User: The target is the Zn-dependent peptidase ImmA (M78 family) from Paenibacillus: MQTIVDKLIRKYRTFCPFQIAKGLGIKIIFEDLGESTKGIFYTKFRQKYIVINNQLSHEWQRLICAHELGHNILHAGTNRFFIDDHTFLISGKYERQANIFAVMLLTSIGTIEQGESISSYFSRIEVPKEMVIYYKGAFN

The starting design is a 67-residue minibinder: MTFEEIVEEVQKELNEIVETKPNGEKEKEFEKLIEKVREKYEGKDLSEKEVKTLENSIRNFAKFVLN

In silico complex, binder last:
Amino acid sequence: MQTIVDKLIRKYRTFCPFQIAKGLGIKIIFEDLGESTKGIFYTKFRQKYIVINNQLSHEWQRLICAHELGHNILHAGTNRFFIDDHTFLISGKYERQANIFAVMLLTSIGTIEQGESISSYFSRIEVPKEMVIYYKGAFN
Amino acid sequence: MTFEEIVEEVQKELNEIVETKPNGEKEKEFEKLIEKVREKYEGKDLSEKEVKTLENSIRNFAKFVLN
Repeated sequence: MQTIVDKLIRKYRTFCPFQIAKGLGIKIIFEDLGESTKGIFYTKFRQKYIVINNQLSHEWQRLICAHELGHNILHAGTNRFFIDDHTFLISGKYERQANIFAVMLLTSIGTIEQGESISSYFSRIEVPKEMVIYYKGAFN
Repeated sequence: MTFEEIVEEVQKELNEIVETKPNGEKEKEFEKLIEKVREKYEGKDLSEKEVKTLENSIRNFAKFVLN
């Protein structure tokens, strides 16, 4: 998994999930999805779309995009929706792999400092703290 | 069943509708899925709020798939 993430960063010269998605030919739509839906991935007429709830914080929008990239690369990009914090804590194999992928991508911007908690690191690099359980150094 | 497990099952059914139903029938099938979720889980496995969350997510998904 880390090798795949490294190749993407190298190919597109960025760790920004929005720029990587665009490089892969995926269209990103920001739309009001209400209070509960965080994002939607769908394919229509062979065009892939990521819809991101425009009411989310920037860090959650980045995470949703990174998560969908994980599904696209690892799981053939099946249609789906994401809802509130419960979706990111599911035990499903595919969702867990997509979350690990997303955290690997987003944490590639830097390194954890000596004595820094994973939660503090995530806050510093603007990754949602709810995702600490998917970090390579965390027990899960 | 947990909320997360139910969400996974609903997503499987949603993809089955997309992959197997004619375009003219998809809207009706999405509404049937919403009714099934309400009847099967509300007041049992899921709270009223959790069911409403699923309904809203299914409707949001349908909006983009059908337009």

Where does it sit?

Expert: Binder helix 1 lies along the target's Asn79 to Ile90 stretch. Helix 3 shares target Phe81 and Ile83 with it and extends over target Leu33, Thr37, Ile40 and Tyr42. All structures and binding outcomes here are computed, with nothing measured.

User: What does the binder swap L54I do?

Expert: Binder Leu54, in helix 3, rests against target Phe81. Computed binding holds about level, so the starting design remains the incumbent, the best so far. Ile54 only grazes target Ile83, and binder Ile58 also loses contact with Phe81, suggesting some tolerance in this packing.

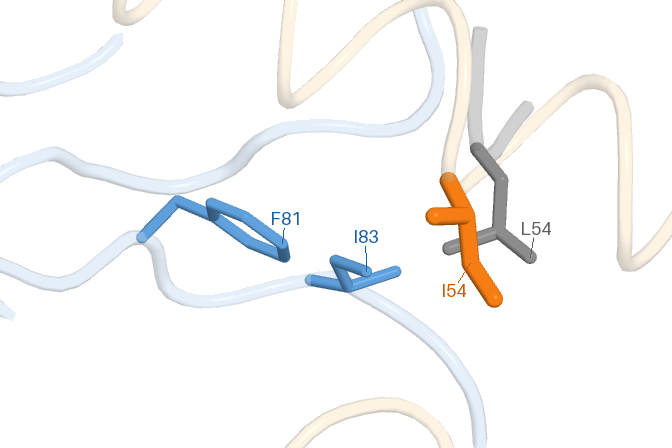
L54I beside target Phe81 and Ile83, with the old side chain gray, the new one orange and target residues blue. The close-ups each come from a single predicted structure, whose polar contacts are dashed; the text follows the consensus of the predictions, so the two can differ.

User: And N56D?

Expert: Binder Asn56, in helix 3, just brushes target Thr37. Computed binding goes up, and this candidate becomes the incumbent. Asp56 hydrogen-bonds to target Ser36, plausibly because a carboxylate is a good acceptor for a hydroxyl.

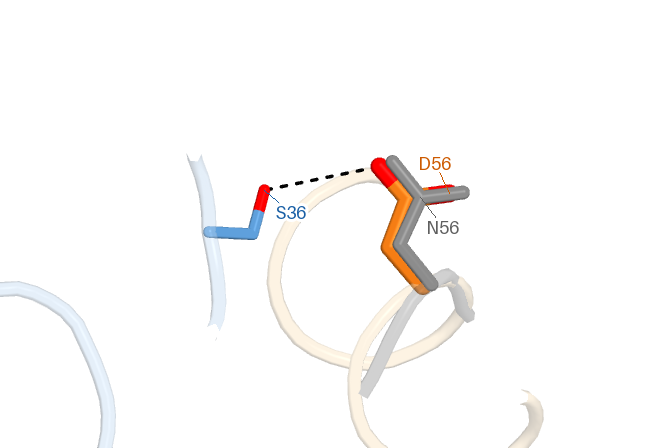
N56D beside target Ser36.

User: What about E4S with Q11N?

Expert: In the incumbent's helix 1, Glu4 touches target Leu89 and Ser91, while Gln11 lies against target Arg80 and Phe81 and hydrogen-bonds to the Phe81 backbone. The calculation favors the pair, and both carry forward. Asn11 keeps those contacts, Ser4 only skims the nearby target loop, and binder Val10, Leu14 and Asn15 gain packing, though Asp56 loses its hydrogen bond. Shorter side chains may let the helix settle closer, but neither swap can be credited alone.

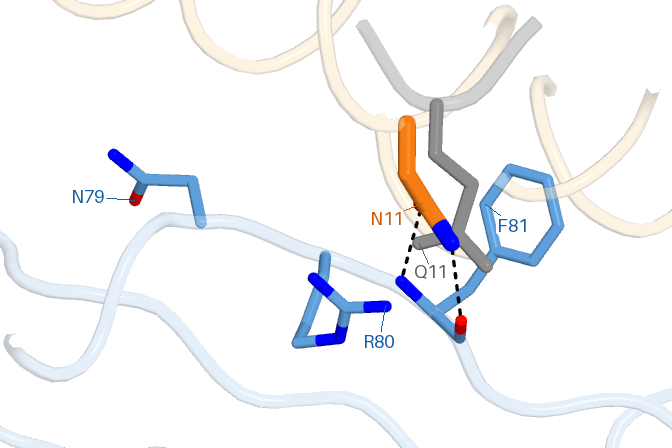
Q11N beside target Asn79, Arg80 and Phe81.

User: How do N11F, N15L and S57F fare together?

Expert: All three binder residues make hydrogen bonds: Asn11 to the target's Phe81 backbone, Asn15 to its Asn79 side chain and backbone, and Ser57, in helix 3, to its Thr37. Computed binding goes down sharply, and the incumbent stays. The model cannot place this candidate reliably, so its contacts are unknown. Hydrophobic side chains cannot supply those bonds, which is a likely cause.

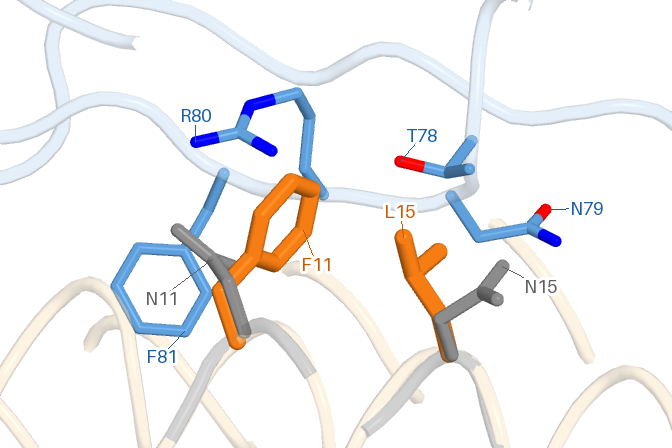
N11F and N15L laid onto the earlier design's pose, beside target Thr78, Asn79, Arg80 and Phe81.

User: What happens with L14F and V18L?

Expert: Binder Leu14 and Val18, in helix 1, both touch target Asn79, and Leu14 also meets target Phe81. The calculation strongly disfavors the pair, which is dropped. No dependable binding arrangement emerges. Both swaps add bulk, so crowding against the target is a possible explanation.

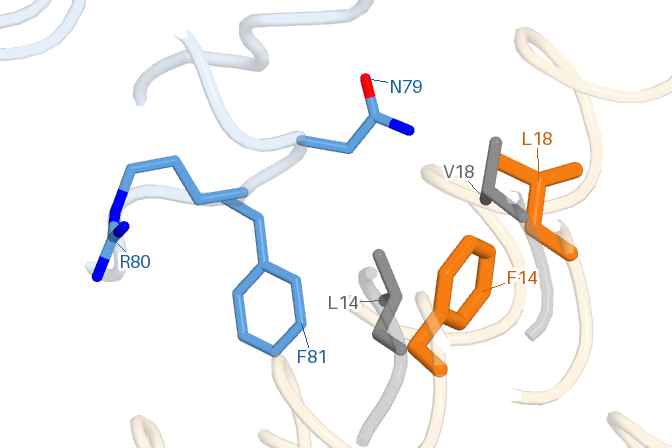
L14F and V18L near target Asn79, Arg80 and Phe81.

User: And N15D with V65F?

Expert: Binder Asn15 touches target Thr78 and hydrogen-bonds to Asn79. Binder Val65, in helix 3, rests on target Tyr42 and makes a backbone hydrogen bond to target Lys44. Computed binding goes up, giving a new incumbent. Asp15 and Phe65 preserve those interactions, while binder Glu19 gains a bond to Asn79 and binder Asn67 loses one to Lys44. Aspartate retains asparagine's shape, and an aromatic ring may suit Tyr42, but their contributions cannot be separated.

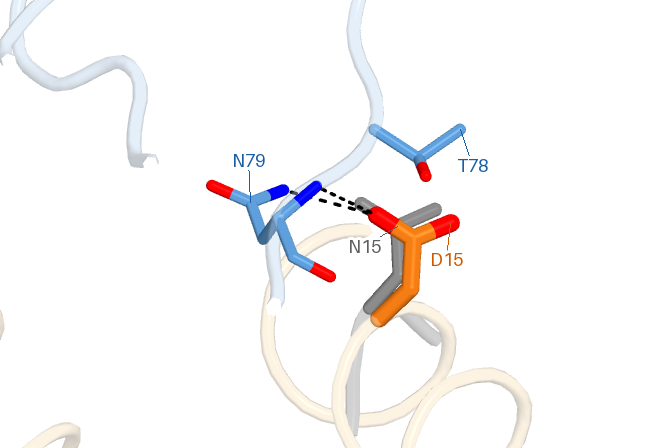
N15D beside target Thr78 and Asn79.

User: What do N11M and D15Y do?

Expert: Binder Asn11 and Asp15 hydrogen-bond to the target backbone at Phe81 and Asn79, respectively. This candidate is heavily disfavored by the calculation and set aside. Met11 still touches target Arg80 and Phe81, and Tyr15 touches target Thr78, but the hydrogen bonds vanish and neighboring helix 1 packing thins. Contact alone apparently cannot replace polar pairing with this backbone.

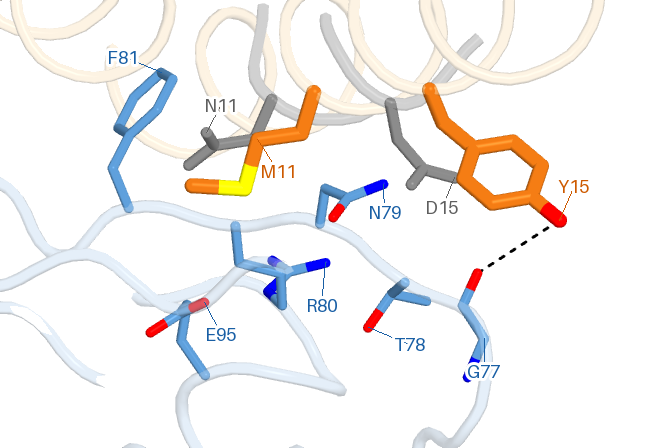
D15Y and N11M beside target Thr78, Asn79, Arg80 and Phe81.

User: How about E8K with N60A?

Expert: Binder Glu8, in helix 1, grazes target Gly92 and Lys93. Binder Asn60, in helix 3, hydrogen-bonds to target Thr37 and the Leu33 backbone. Computed binding goes far down, so neither swap is kept. Lys8 has no lasting partner, Ala60 hardly reaches target Thr37 and Ile40, and helix 1 loses some packing. Alanine may leave a gap, and the charge reversal near Lys93 could also hurt.

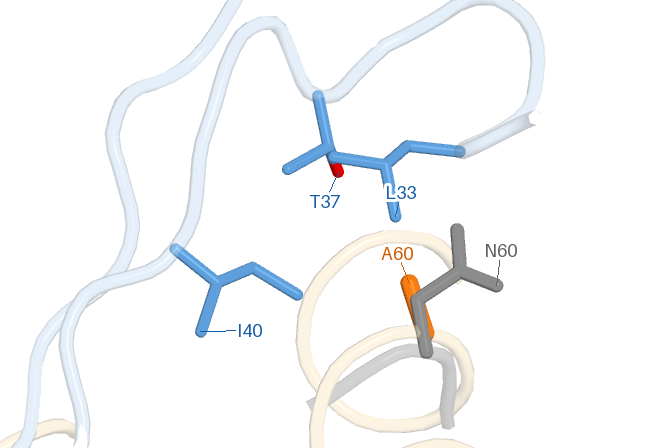
N60A beside target Leu33, Thr37 and Ile40.

User: And N60L, paired with F3L?

Expert: Binder Asn60 has those same bonds, and Phe3, in helix 1, lies against target Ile83 and Asp85. The calculation shows no real preference, leaving the incumbent in place. Leu3 keeps both partners, while Leu60 nestles against target Leu33 and Thr37. Packing at position 60 may compensate for the missing hydrogen bonds.

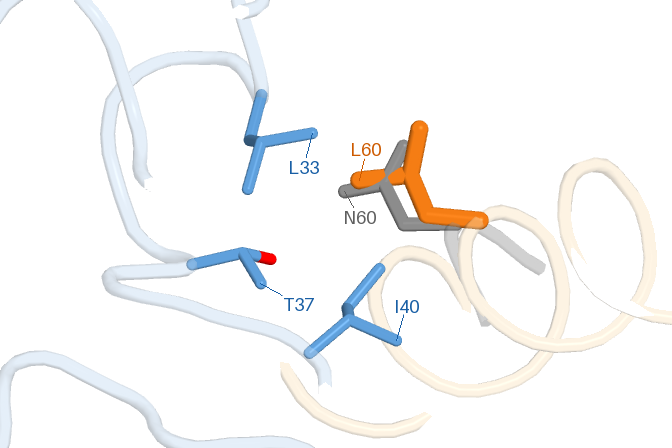
N60L beside target Leu33, Thr37 and Ile40.

User: What if F3L comes with F61T?

Expert: Binder Phe3 touches target Ile83 and Asp85, while Phe61, in helix 3, spans target Ile40, Tyr42, Asn79 and Arg80. Computed binding goes down steeply, and the candidate is discarded. Its placement on the target is uncertain. Since F3L is tolerated alongside N60L, suspicion falls on F61T: threonine is probably too small to bridge the surfaces the ring covers.

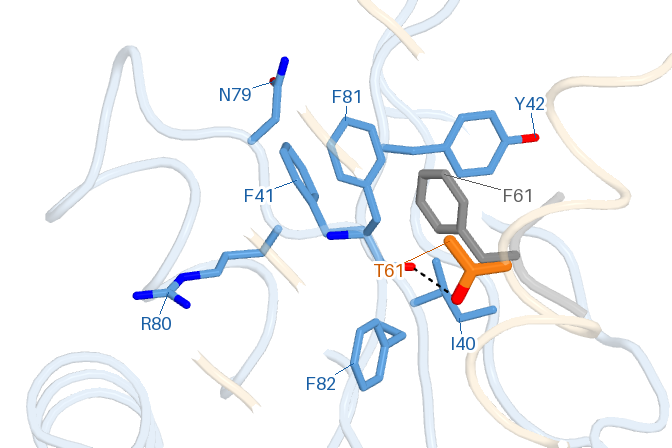
F61T near target Ile40, Tyr42, Asn79 and Arg80.

User: What about F3M and T53Q?

Expert: Binder Phe3 shares target Ile83 with Thr53, a helix 3 residue that also touches target Ser36. Computed binding is essentially unchanged, and so the incumbent stands. Met3 scarcely reaches Ile83, while Gln53 keeps Ser36 and hydrogen-bonds to target Asp85. The new bond may offset the lost packing.

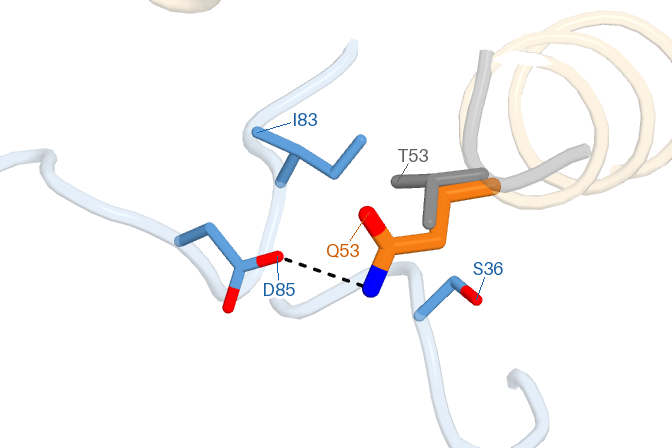
T53Q beside target Ser36, Ile83 and Asp85.

User: And E19K with T53K?

Expert: Binder Glu19, in helix 1, hydrogen-bonds to target Asn79, and Thr53 meets target Ser36 and Ile83. Favored by the calculation, this candidate takes over as incumbent. Lys53 keeps the same partners, while Lys19 gives up the bond and only brushes target Thr78 and Asn79. These contacts do not explain the gain.

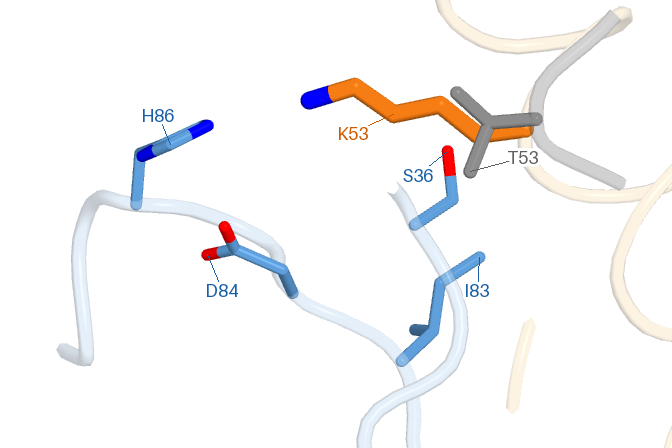
T53K beside target Ser36, Ile83, Asp84 and His86.

User: How do E42G, N60Q and F64I fare?

Expert: Binder Glu42 sits in a loop with no stable target contact, and Asn60 bonds to target Leu33 and Thr37. Binder Phe64, in helix 3, covers target Glu31, Leu33, Tyr42 and Val51. Computed binding goes up, and all three swaps are kept. Gly42 stays out of the interface, Gln60 leans on Leu33 without the hydrogen bonds, and Ile64 trades Val51 for target Ile40. Binder Lys53 loses target Ile83. A better fit on this largely hydrophobic patch is plausible, though the loop swap could also matter.

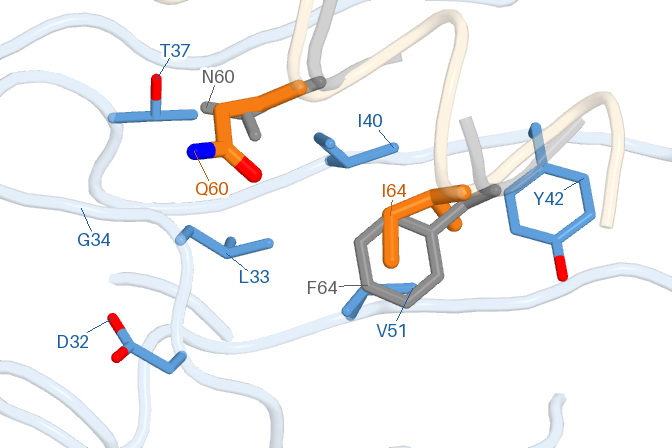
F64I and N60Q beside target Leu33, Thr37, Ile40, Tyr42 and Val51.

User: What do D15L and K53R do?

Expert: Binder Asp15 touches target Thr78 and hydrogen-bonds to Asn79, while Lys53 rests on target Ser36. The calculation strongly disfavors this candidate, so the incumbent remains. The binder shifts, with its Phe3 and Val7 leaving target Ile83. Leu15 touches target Asn79 and Phe81 without hydrogen bonds, and Arg53 forms a salt bridge with target Asp85. Losing the polar anchor at position 15 may outweigh that bridge.

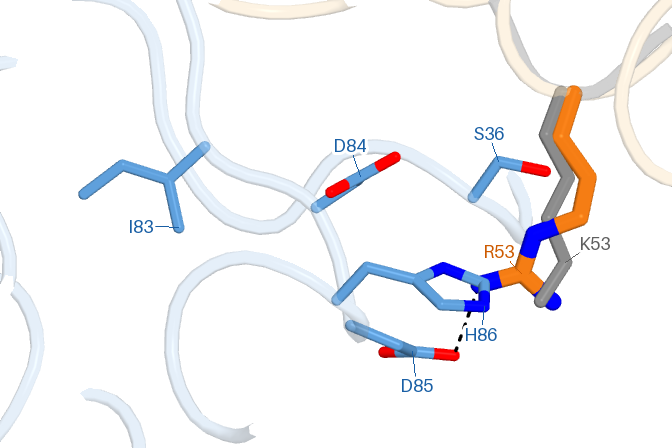
K53R beside target Ser36, Ile83, Asp84, Asp85 and His86.

User: And L14M with S57Y?

Expert: Binder Leu14 lies against target Asn79 and Phe81, while Ser57 touches that same ring and hydrogen-bonds to target Thr37. Computed binding goes down by a wide margin, and both swaps are dropped. There is no trustworthy pose to read contacts from. Both candidates with an aromatic at position 57 fare poorly, hinting at limited room, although each carries other swaps.

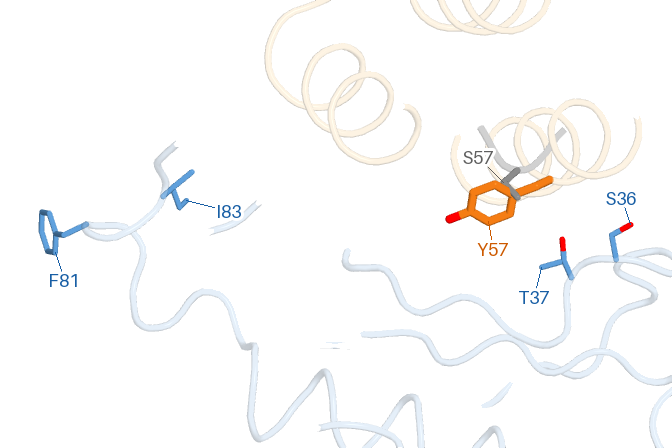
S57Y near target Ser36, Thr37, Phe81 and Ile83.

User: What about E5D?

Expert: Binder Glu5, in helix 1, has no persistent target contact. Computed binding stays about the same, and the swap is not adopted. Asp5 hydrogen-bonds to target Ser91, but binder Ser4 loses a bond to target Asp85 and binder Ile64 leaves target Glu31. These changes may cancel.

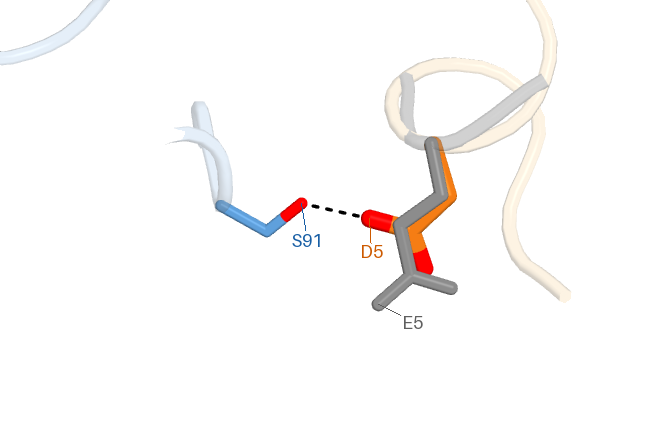
E5D beside target Ser91.

User: Which design is best overall?

Expert: The incumbent carries E4S, Q11N, N15D, E19K, E42G, T53K, N56D, N60Q, F64I and V65F, and its computed binding is far above the starting design's. Its sequence is: MTFSEIVEEVNKELDEIVKTKPNGEKEKEFEKLIEKVREKYGGKDLSEKEVKKLEDSIRQFAKIFLN

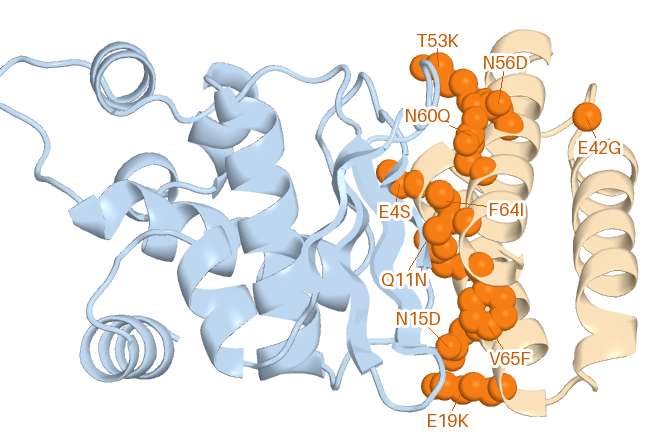
The final complex, with the target pale blue, the binder pale orange and side chains that differ from the start as orange spheres.

User: What does this target want from a binder?

Expert: The predictions favor short polar side chains at binder positions 11 and 15, where Asn and Asp hydrogen-bond to the target backbone at Phe81 and Asn79. Around them, binder Val10, Leu14, Leu54 and Ile58 gather on target Phe81, while binder Phe3 and Val7 cover target Ile83.

On helix 3, the favored design has a small Ser57 bonding to target Thr37, an aromatic Phe61 reaching from target Ile40 to Arg80, and hydrophobic Ile64 and Phe65 against target Tyr42. Binder position 60 seems to need enough length to reach target Leu33, with hydrogen bonding optional, while positions 3 and 53 accept some variety.

The predictions disfavor candidates with hydrophobic or aromatic replacements at 11 and 15, added bulk at 14 and 18, aromatics at 57, or small residues at 60 or 61. Each of those warnings comes from combined swaps, so the blame on any single position remains an inference.